Designing a helical minibinder against GrpE

The starting design is an 84-residue minibinder whose two helices, joined by an acidic loop, lie along a largely helical surface of the target. That target is the protein GrpE from an uncultured Agathobaculum species.

Target sequence: MSKNQQDQPVEEQPKEAVEQEVKSPEQNTQTVQQPEDPTVEAQSAREEKNPLMDALETLKSALSEQEGKYLRLAAEYDNFRKRSQKEKDNLWTDARSETAAAFLPVYDNLERALKQETADEAYAKGVEMTMNQLKLVLEKLGMIEISAVGQKFDPVVHNAVMHVKDEALGENTVAEVFQTGFKMGEKIIRCAMVKVAN

Starting binder sequence: MSEEEEEEEEEKKKSRKHIRVFLQLFAQIFEPMLIFFKFLKILSFDDDDDDDDYAEPAKEFLEMLADFFKEVLANFLKFLRSRS

Predicted structure:
């Protein structure tokens, strides 16, 4: 209201025409008692000509109702679009995390091959170069290795598959990693499989 | 048989084991590629203006995967040439 041409109040405007303040359709009891000459007939005709103003007010109300309907429909479409975008964002996140997880068997096999001693330098170099390239791929995906050996056991990121008594280590300390764990941001892709000292 | 023949057979056995490791790696690399392509297909079927938000990151990731595959192949071929 305050923005258009002149900030005329909703109550209607009328004024000026008409704001006018006015009085009920039943007319003030004091003003209703006018003379009965042709002026009275003209005033009665103006009261009956006000059916045109009533029709305009009805159309204005109907238009306002349709505008409200369209605004609600637009809001519903906007809410639908926001949910659809959220679903696409989730799919993209899942694509990255599932792809990264599918690389982990390759990581495990390369890690196993690197731990085997061999006199075959061409083989050892080939495995090492392949692992280095895989680490770059995982890093680009946002994969971070989960710290394990020497850390306090944390069931959120570690999976204890074996317990030992080791007085050299503190209680609930990770003694060994059997399978490297990985995370991507806040998402745990795979917990580390560990041996825990109790 | 002779000791030289036993030594040659043991060396061939070690080489076949090493070749098998590379073949296994090669086979395993395809699965993450197929998983990513499946997701790309799903995302591209929702073919409206919002798909452009993922086109550039997906292209960059595909290029990285292609480079990784080429490097693994190159490492394997280099290893095979060292056997002959």
């Amino acid at each position: 209201m305050s923005k258009n041409q002149q900030d005329q109040p909703v109550e209607e405007q009328p004024k000026e025409a008409v704001e006018q303040e006015v009085k009920s359709p039943e007319q003030n009891t004091q003003t209703v008692q006018q003379p009965e000459d042709p002026t009275v007939e003209a005033q009665s005709a103006r009261e009956e000509k006000n059916p045109l103003m009533d029709a305009l007010e009805t159309l204005k109300s109907a238009l306002s109702e349709q505008e409200g309907k369209y605004l609600r429909l637009a809001a519903e479409y906007d809410n639908f679009r926001k949910r659809s975008q959220k679903e696409k964002d989730n799919l993209w996140t899942d694509a990255r995390s599932e792809t990264a997880a599918a690389f982990l068997p390759v990581y495990d096999n390369l890690e196993r091959a690197l731990k085997q001693e061999t006199a075959d330098e061409a083989y050892a170099k080939g495995v090492e170069m392949t692992m280095n390239q895989l680490k770059l791929v995982l890093e680009k995906l946002g994969m971070i290795e989960i710290s394990a050996v020497g850390q306090k056991f944390d069931p959120v990121v570690h999976n204890a598959v074996m317990h030992v008594k080791d007085e050299a280590l503190g209680e609930n300390t990770v003694a060994e990693v059997f399978q490297t764990g990985f995370k991507m941001g806040e998402k745990i892709i795979r917990c580390a499989m560990v041996k825990v000292a109790n | 048989m002779s000791e030289e023949e036993e030594e040659e057979e043991e060396e061939k056995k070690k080489s076949r084991k090493h070749i098998r490791v590379f073949l296994q790696l090669f086979a395993q690399i395809f699965e993450p590629m197929l998983i990513f392509f499946k997701f790309l297909k799903i995302l591209s079927f929702d073919d409206d203006d919002d798909d452009d938000d993922y086109a550039e990151p997906a292209k960059e990731f595909l290029e990285m995967l292609a480079d990784f595959f080429k490097e693994v192949l190159a490492n394997f071929l280099k290893f095979l040439r060292s056997r002959s």

All structures and outcomes described here come from computer prediction, and none has been tested in the laboratory.

At one end of the interface, binder H18 and R83 make polar contacts with target D120. In the middle, binder L25, I29, P32, L65 and F68 cover a nonpolar stretch that includes target F103, V106, L110, L134 and V137. At the other end, binder F36, Y54 and P57 gather around target W92, and the loop reaches target K88. Mutations always refer to the binder. Each mutant is built on and compared with the reference, the best design so far, which is initially the starting design.

1. F36L with V72D makes predicted binding far weaker. In the reference, binder F36 rests against target W92, while V72 only grazes target T130. The mutant cannot be placed reliably on the target, so its contacts are unknown. An aspartate next to the nonpolar middle of the interface may be costly to shield from water, but the two mutations cannot be judged separately.

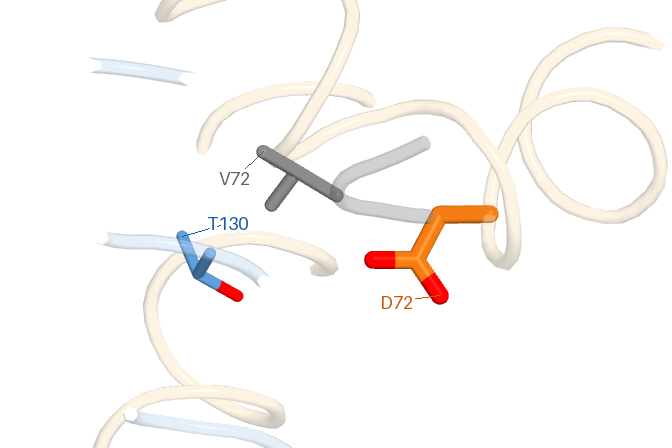
V72D is laid onto the reference pose near target T130, with the old side chain in gray, the new one in orange and target residues in blue. The close-ups each come from a single predicted structure, whose polar contacts are dashed; the text counts only contacts that most of the models share.

2. I29E ranks far lower. Binder I29, in the first helix, lies against target V106, and with glutamate there the prediction finds no trustworthy pose. Valine offers a carboxylate neither a hydrogen bond nor an opposite charge, so the likely cause is a charge placed where nonpolar packing is needed.

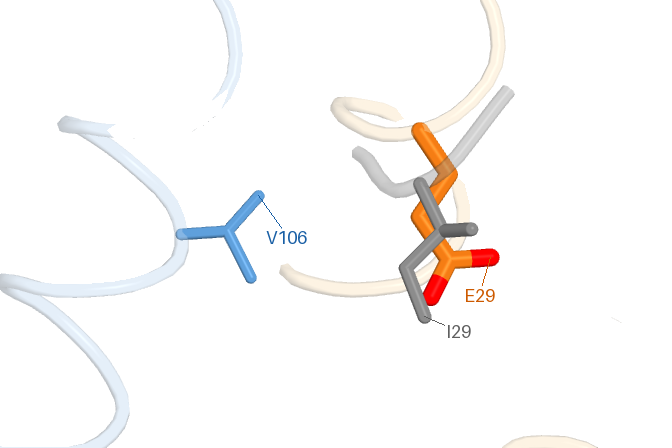
I29E is shown with target V106.

3. With E71L, predicted binding is about the same. Binder E71, in the second helix, touches target Q133, and leucine keeps that contact while also reaching target M129. Elsewhere, small gains, such as binder F68 meeting target T130, come with small losses, such as binder F79 leaving target A122. The position seems to accept charged and nonpolar side chains alike, and the reference stays.

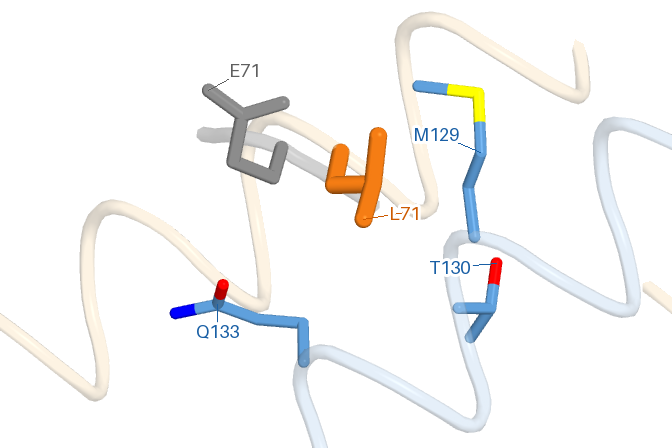
E71L is shown with target M129, T130 and Q133.

4. K17Q leaves the ranking essentially unchanged. Neither lysine nor glutamine at this position in the first helix makes lasting contact with the target. The positive charge apparently contributes little, and the mutation is not kept.

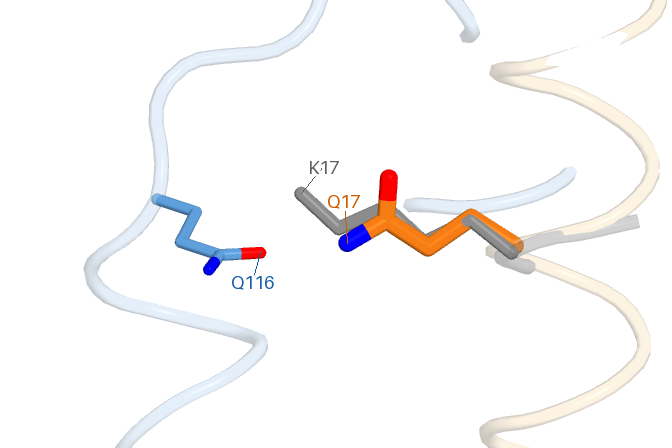
K17Q is shown with target Q116.

5. The pair F36Y and Y54A is predicted to diminish binding. Binder Y54 lies against target K88, D89 and W92 and hydrogen-bonds to D89, whereas alanine only brushes W92. At binder position 36, tyrosine gives up the contact with target W92 and just reaches target T99. Both mutations thus loosen the packing around the tryptophan, and either could account for the decline.

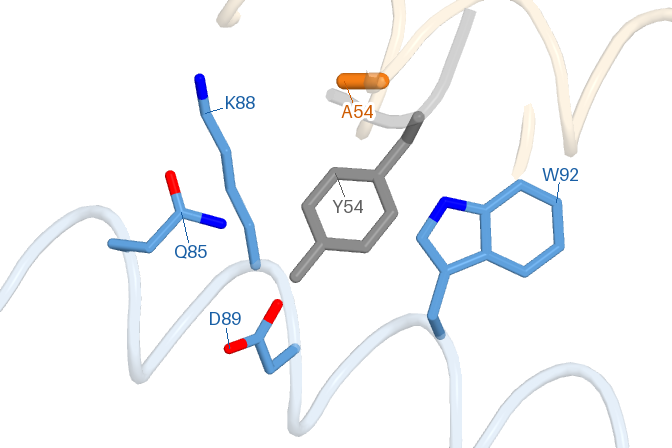
Y54A is shown with target Q85, K88, D89 and W92.

6. For D46S with Y54H, the ranking hardly moves. Serine in the loop loses the salt bridge from binder D46 to target K88. Histidine, however, preserves the tyrosine's contacts with target K88, D89 and W92, including the hydrogen bond to D89. This suggests that another ring with a hydrogen bond donor can serve at position 54, and that this particular salt bridge is dispensable. Neither mutation is adopted.

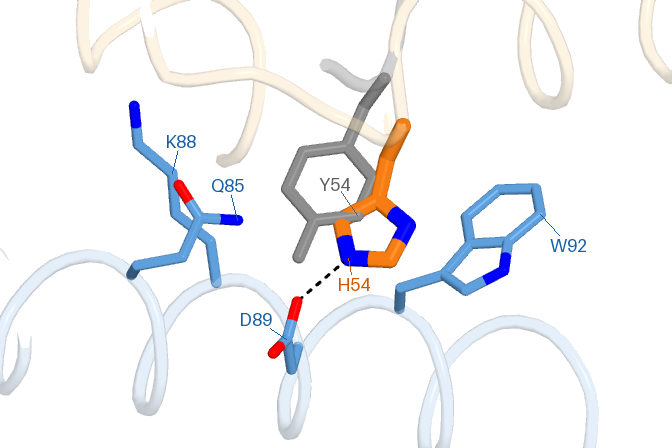
Y54H is shown with target Q85, K88, D89 and W92.

7. Combining I35Y and F39D is predicted to diminish binding sharply. Binder F39 spreads across target L91, D94, A95 and E98. Aspartate keeps only the packing against A95 and brings its negative charge close to that of E98. Meanwhile, binder position 35 shifts from target E98 to A102. Lost packing and charge repulsion make a plausible explanation, although the bulkier tyrosine may also contribute.

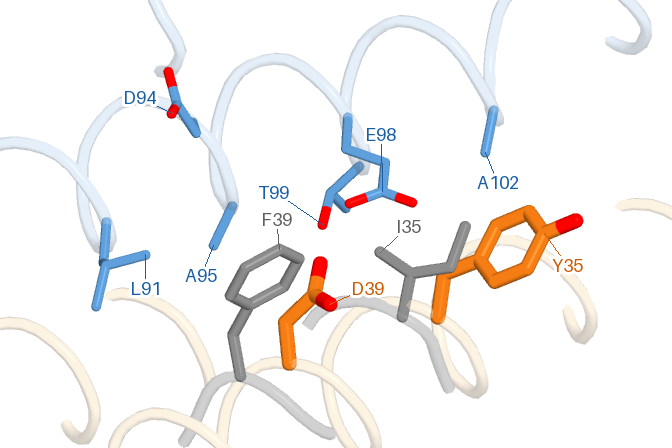
F39D and I35Y are shown with target L91, D94, A95, E98, T99 and A102.

8. P32A ranks higher and becomes the new reference. Alanine sits against target A102 and F103, just as proline does. The gains appear around it: binder Q28 reaches target P105, binder I29 adds target F103, and binder F36 adds target T99. Proline lacks the backbone NH needed for a helical hydrogen bond, so alanine probably lets the first helix settle more evenly while remaining small enough to fit.

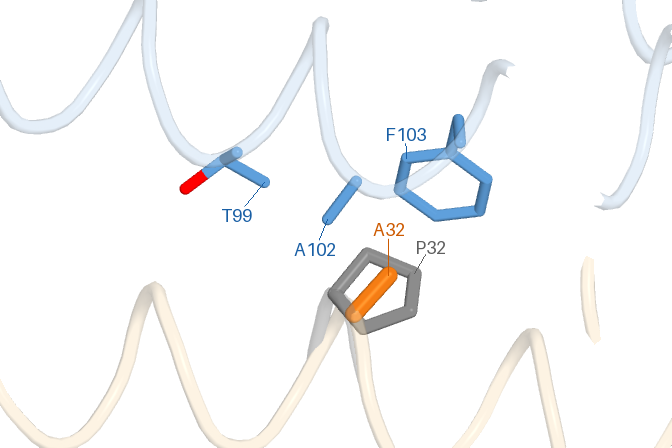
P32A is shown with target T99, A102 and F103.

9. L65I makes no appreciable difference to predicted binding. Both side chains contact target F103 from the second helix. They have the same size and similar nonpolar character, and the site seems indifferent to where the branch falls. Leucine stays.

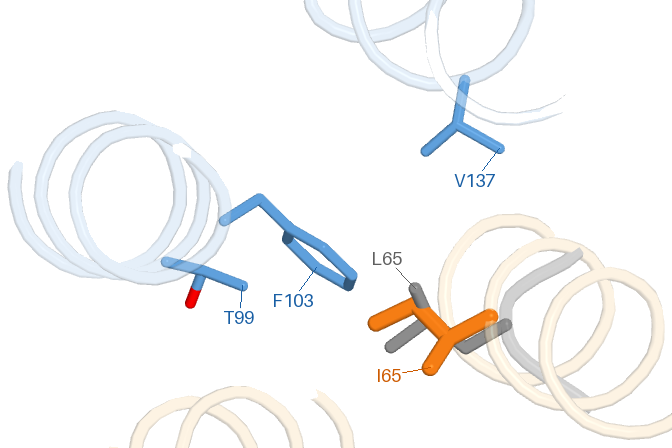
L65I is shown with target T99, F103 and V137.

10. Predicted binding is weaker for L25F with L43Y. Phenylalanine at binder position 25 keeps target L110 and adds N109, while tyrosine at position 43 keeps target L91 but trades W92 for K88. Binder Q28 also moves from target P105 to V106. The larger rings may nudge the first helix out of its preferred fit, though it is unclear which matters more. Reaching additional target residues does not guarantee a better design.

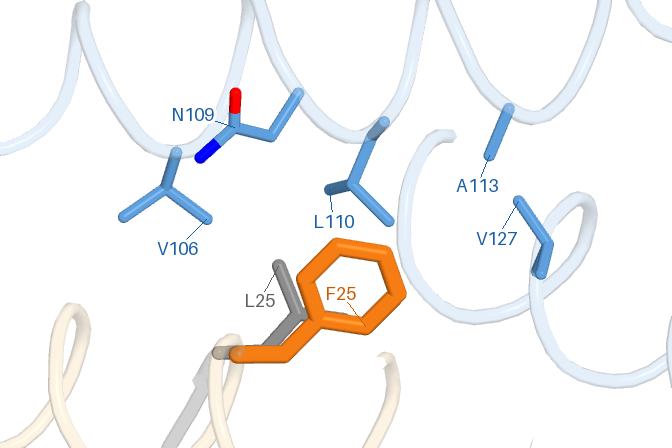
L25F is shown with target V106, N109, L110, A113 and V127.

11. M33I ranks level with the reference. Neither side chain holds a persistent contact with the target in this pose. Farther along the binder, L43 meets target K88 and D52 forms a salt bridge with it, but these additions bring no evident benefit. Methionine is retained.

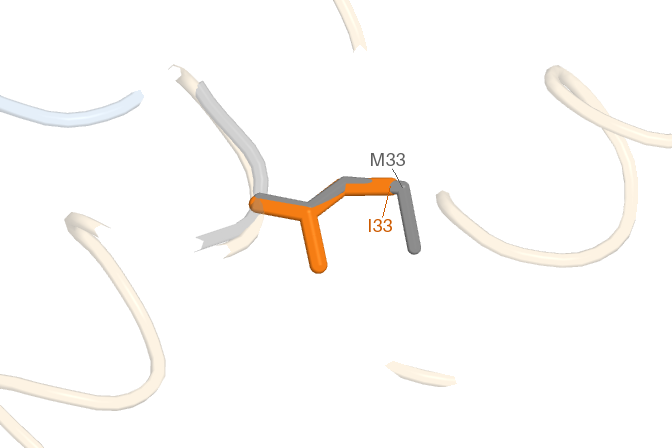
M33I is shown alone, as no target residue is near enough to be drawn.

12. F39K ranks lower. In the current reference, binder F39 covers target D94, A95 and E98. Lysine keeps A95 and E98 and forms a salt bridge with E98, but loses D94. Binder D50 also gains a salt bridge to target K88. The charges are complementary, yet with these neighbors they apparently do not make up for the broad surface of the ring, perhaps because exposed salt bridges must compete with water.

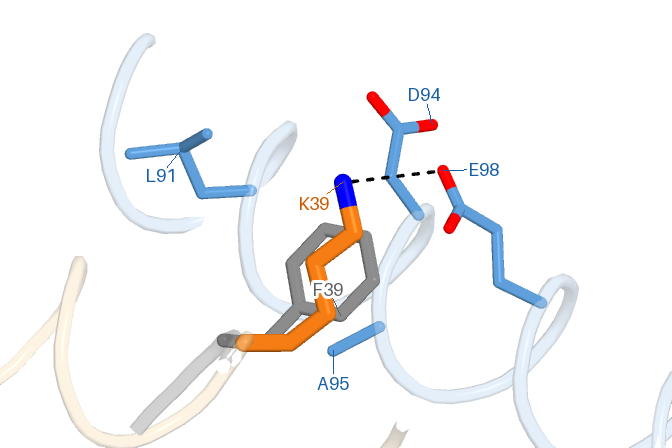
F39K is shown with target L91, D94, A95 and E98.

13. When Q28K is paired with F36Y, predicted binding is much weaker. Binder Q28 touches target P105 and hydrogen-bonds to N109, whereas lysine lies against the nonpolar target residues A102, F103 and V106. Tyrosine at binder position 36 keeps the phenylalanine's contacts with target W92, A95 and T99. Earlier in the helix, binder H18 loses target D120, and binder V21 moves from target Y123 to L110. This suggests that the helix has slipped, possibly because of the lysine, but the added hydroxyl at position 36 cannot be ruled out.

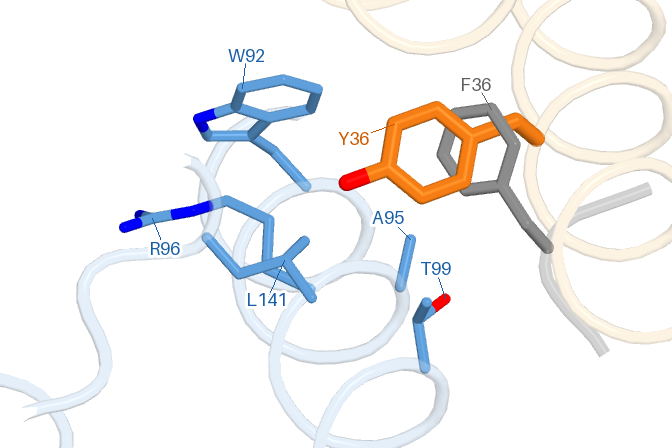
F36Y is shown with target W92, A95, R96, T99 and L141.

14. F68K is predicted to diminish binding severely. Binder F68 nestles among target F103, Q133, L134 and V137, and the lysine mutant has no dependable placement on the target. The mutation probably both empties a largely nonpolar pocket and introduces a charge with no partner, echoing I29E on the other helix.

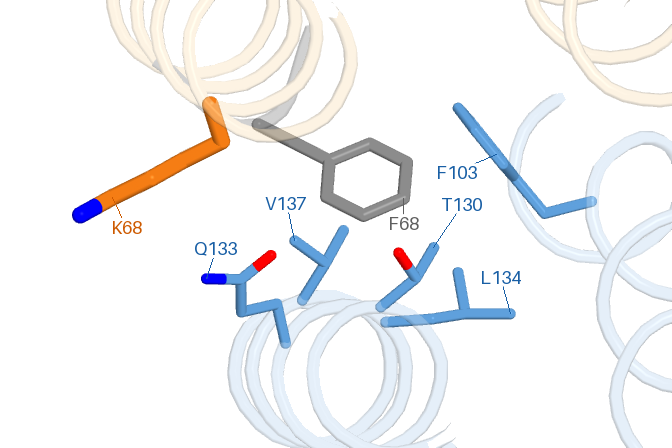
F68K is laid onto the reference pose among target F103, T130, Q133, L134 and V137.

15. With F79L, the design ranks about where it did. Late in the second helix, leucine keeps the contact with target Y123 but loses A122. Small gains elsewhere include a salt bridge between binder E60 and target K140. A smaller nonpolar residue appears sufficient at this edge, though it offers no advantage and is not carried forward.

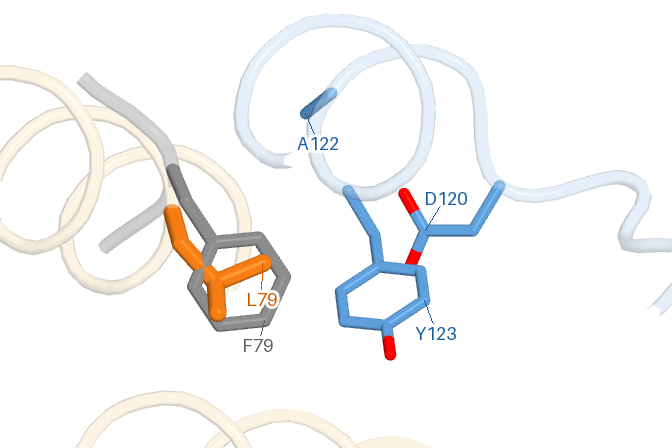
F79L is shown with target D120, A122 and Y123.

16. F36G together with F39K is predicted to boost binding, and this mutant becomes the reference. Glycine gives up the contacts of binder F36 with target W92 and A95 and only skims T99. Lysine again meets target A95 and forms a salt bridge with E98. Nearby, binder M33 now reaches target F103 and binder I35 moves from target E98 to A102, while binder I29 loses target F103. Mutant 12 carries F39K alone on the same reference and ranks lower, so F36G makes the difference when lysine is present. Removing the ring may let the helix reseat, although the contacts alone do not establish why this helps. F36G is never tested by itself.

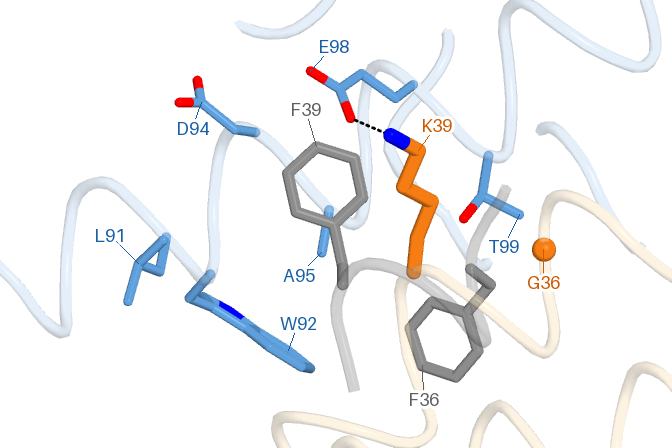
F39K and F36G are shown with target L91, W92, D94, A95, E98 and T99.

The best design overall is mutant 16, which carries P32A, F36G and F39K. It ranks higher than the starting design, and its interface is predicted with confidence.

Final binder sequence: MSEEEEEEEEEKKKSRKHIRVFLQLFAQIFEAMLIGFKKLKILSFDDDDDDDDYAEPAKEFLEMLADFFKEVLANFLKFLRSRS

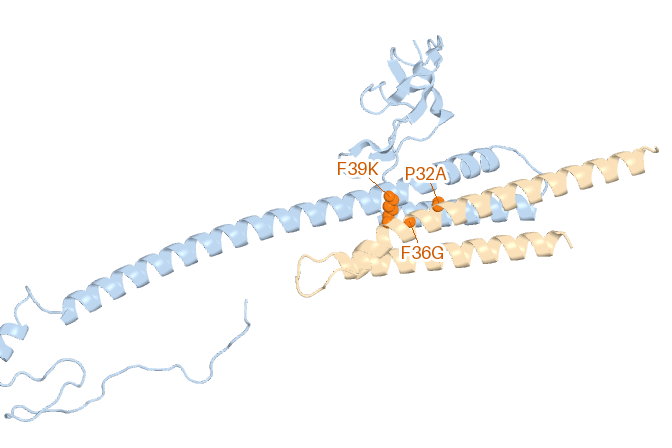
The final complex is shown with the target in pale blue, the binder in pale orange and the side chains that differ from the start as orange spheres.

For this target, the predictions favor a nonpolar center. Binder I29 against target V106 and binder F68 in the pocket beside target F103 have the clearest support, since a charged replacement at either ranks far lower. Leucine or isoleucine suits binder position 65, and alanine is preferred to proline at 32. Glycine at 36 with lysine at 39, facing target E98, is favored as a pair, whereas the lysine alone is not.

Toward the ends, the predictions support a hydrogen-bonding ring at binder position 54, beside target D89 and W92. They also support keeping binder Q28 by target N109 and binder H18 by target D120, though this evidence is less direct. Binder positions 17, 33, 46, 71 and 79 tolerate the substitutions tried. Aspartate at 39 or 72, lysine at 28, alanine at 54, tyrosine at 35 or 36, and larger rings at 25 and 43 appear only in lower-ranking double mutants, so they are best avoided provisionally. Above all, the predictions favor keeping unpaired charges out of the nonpolar center.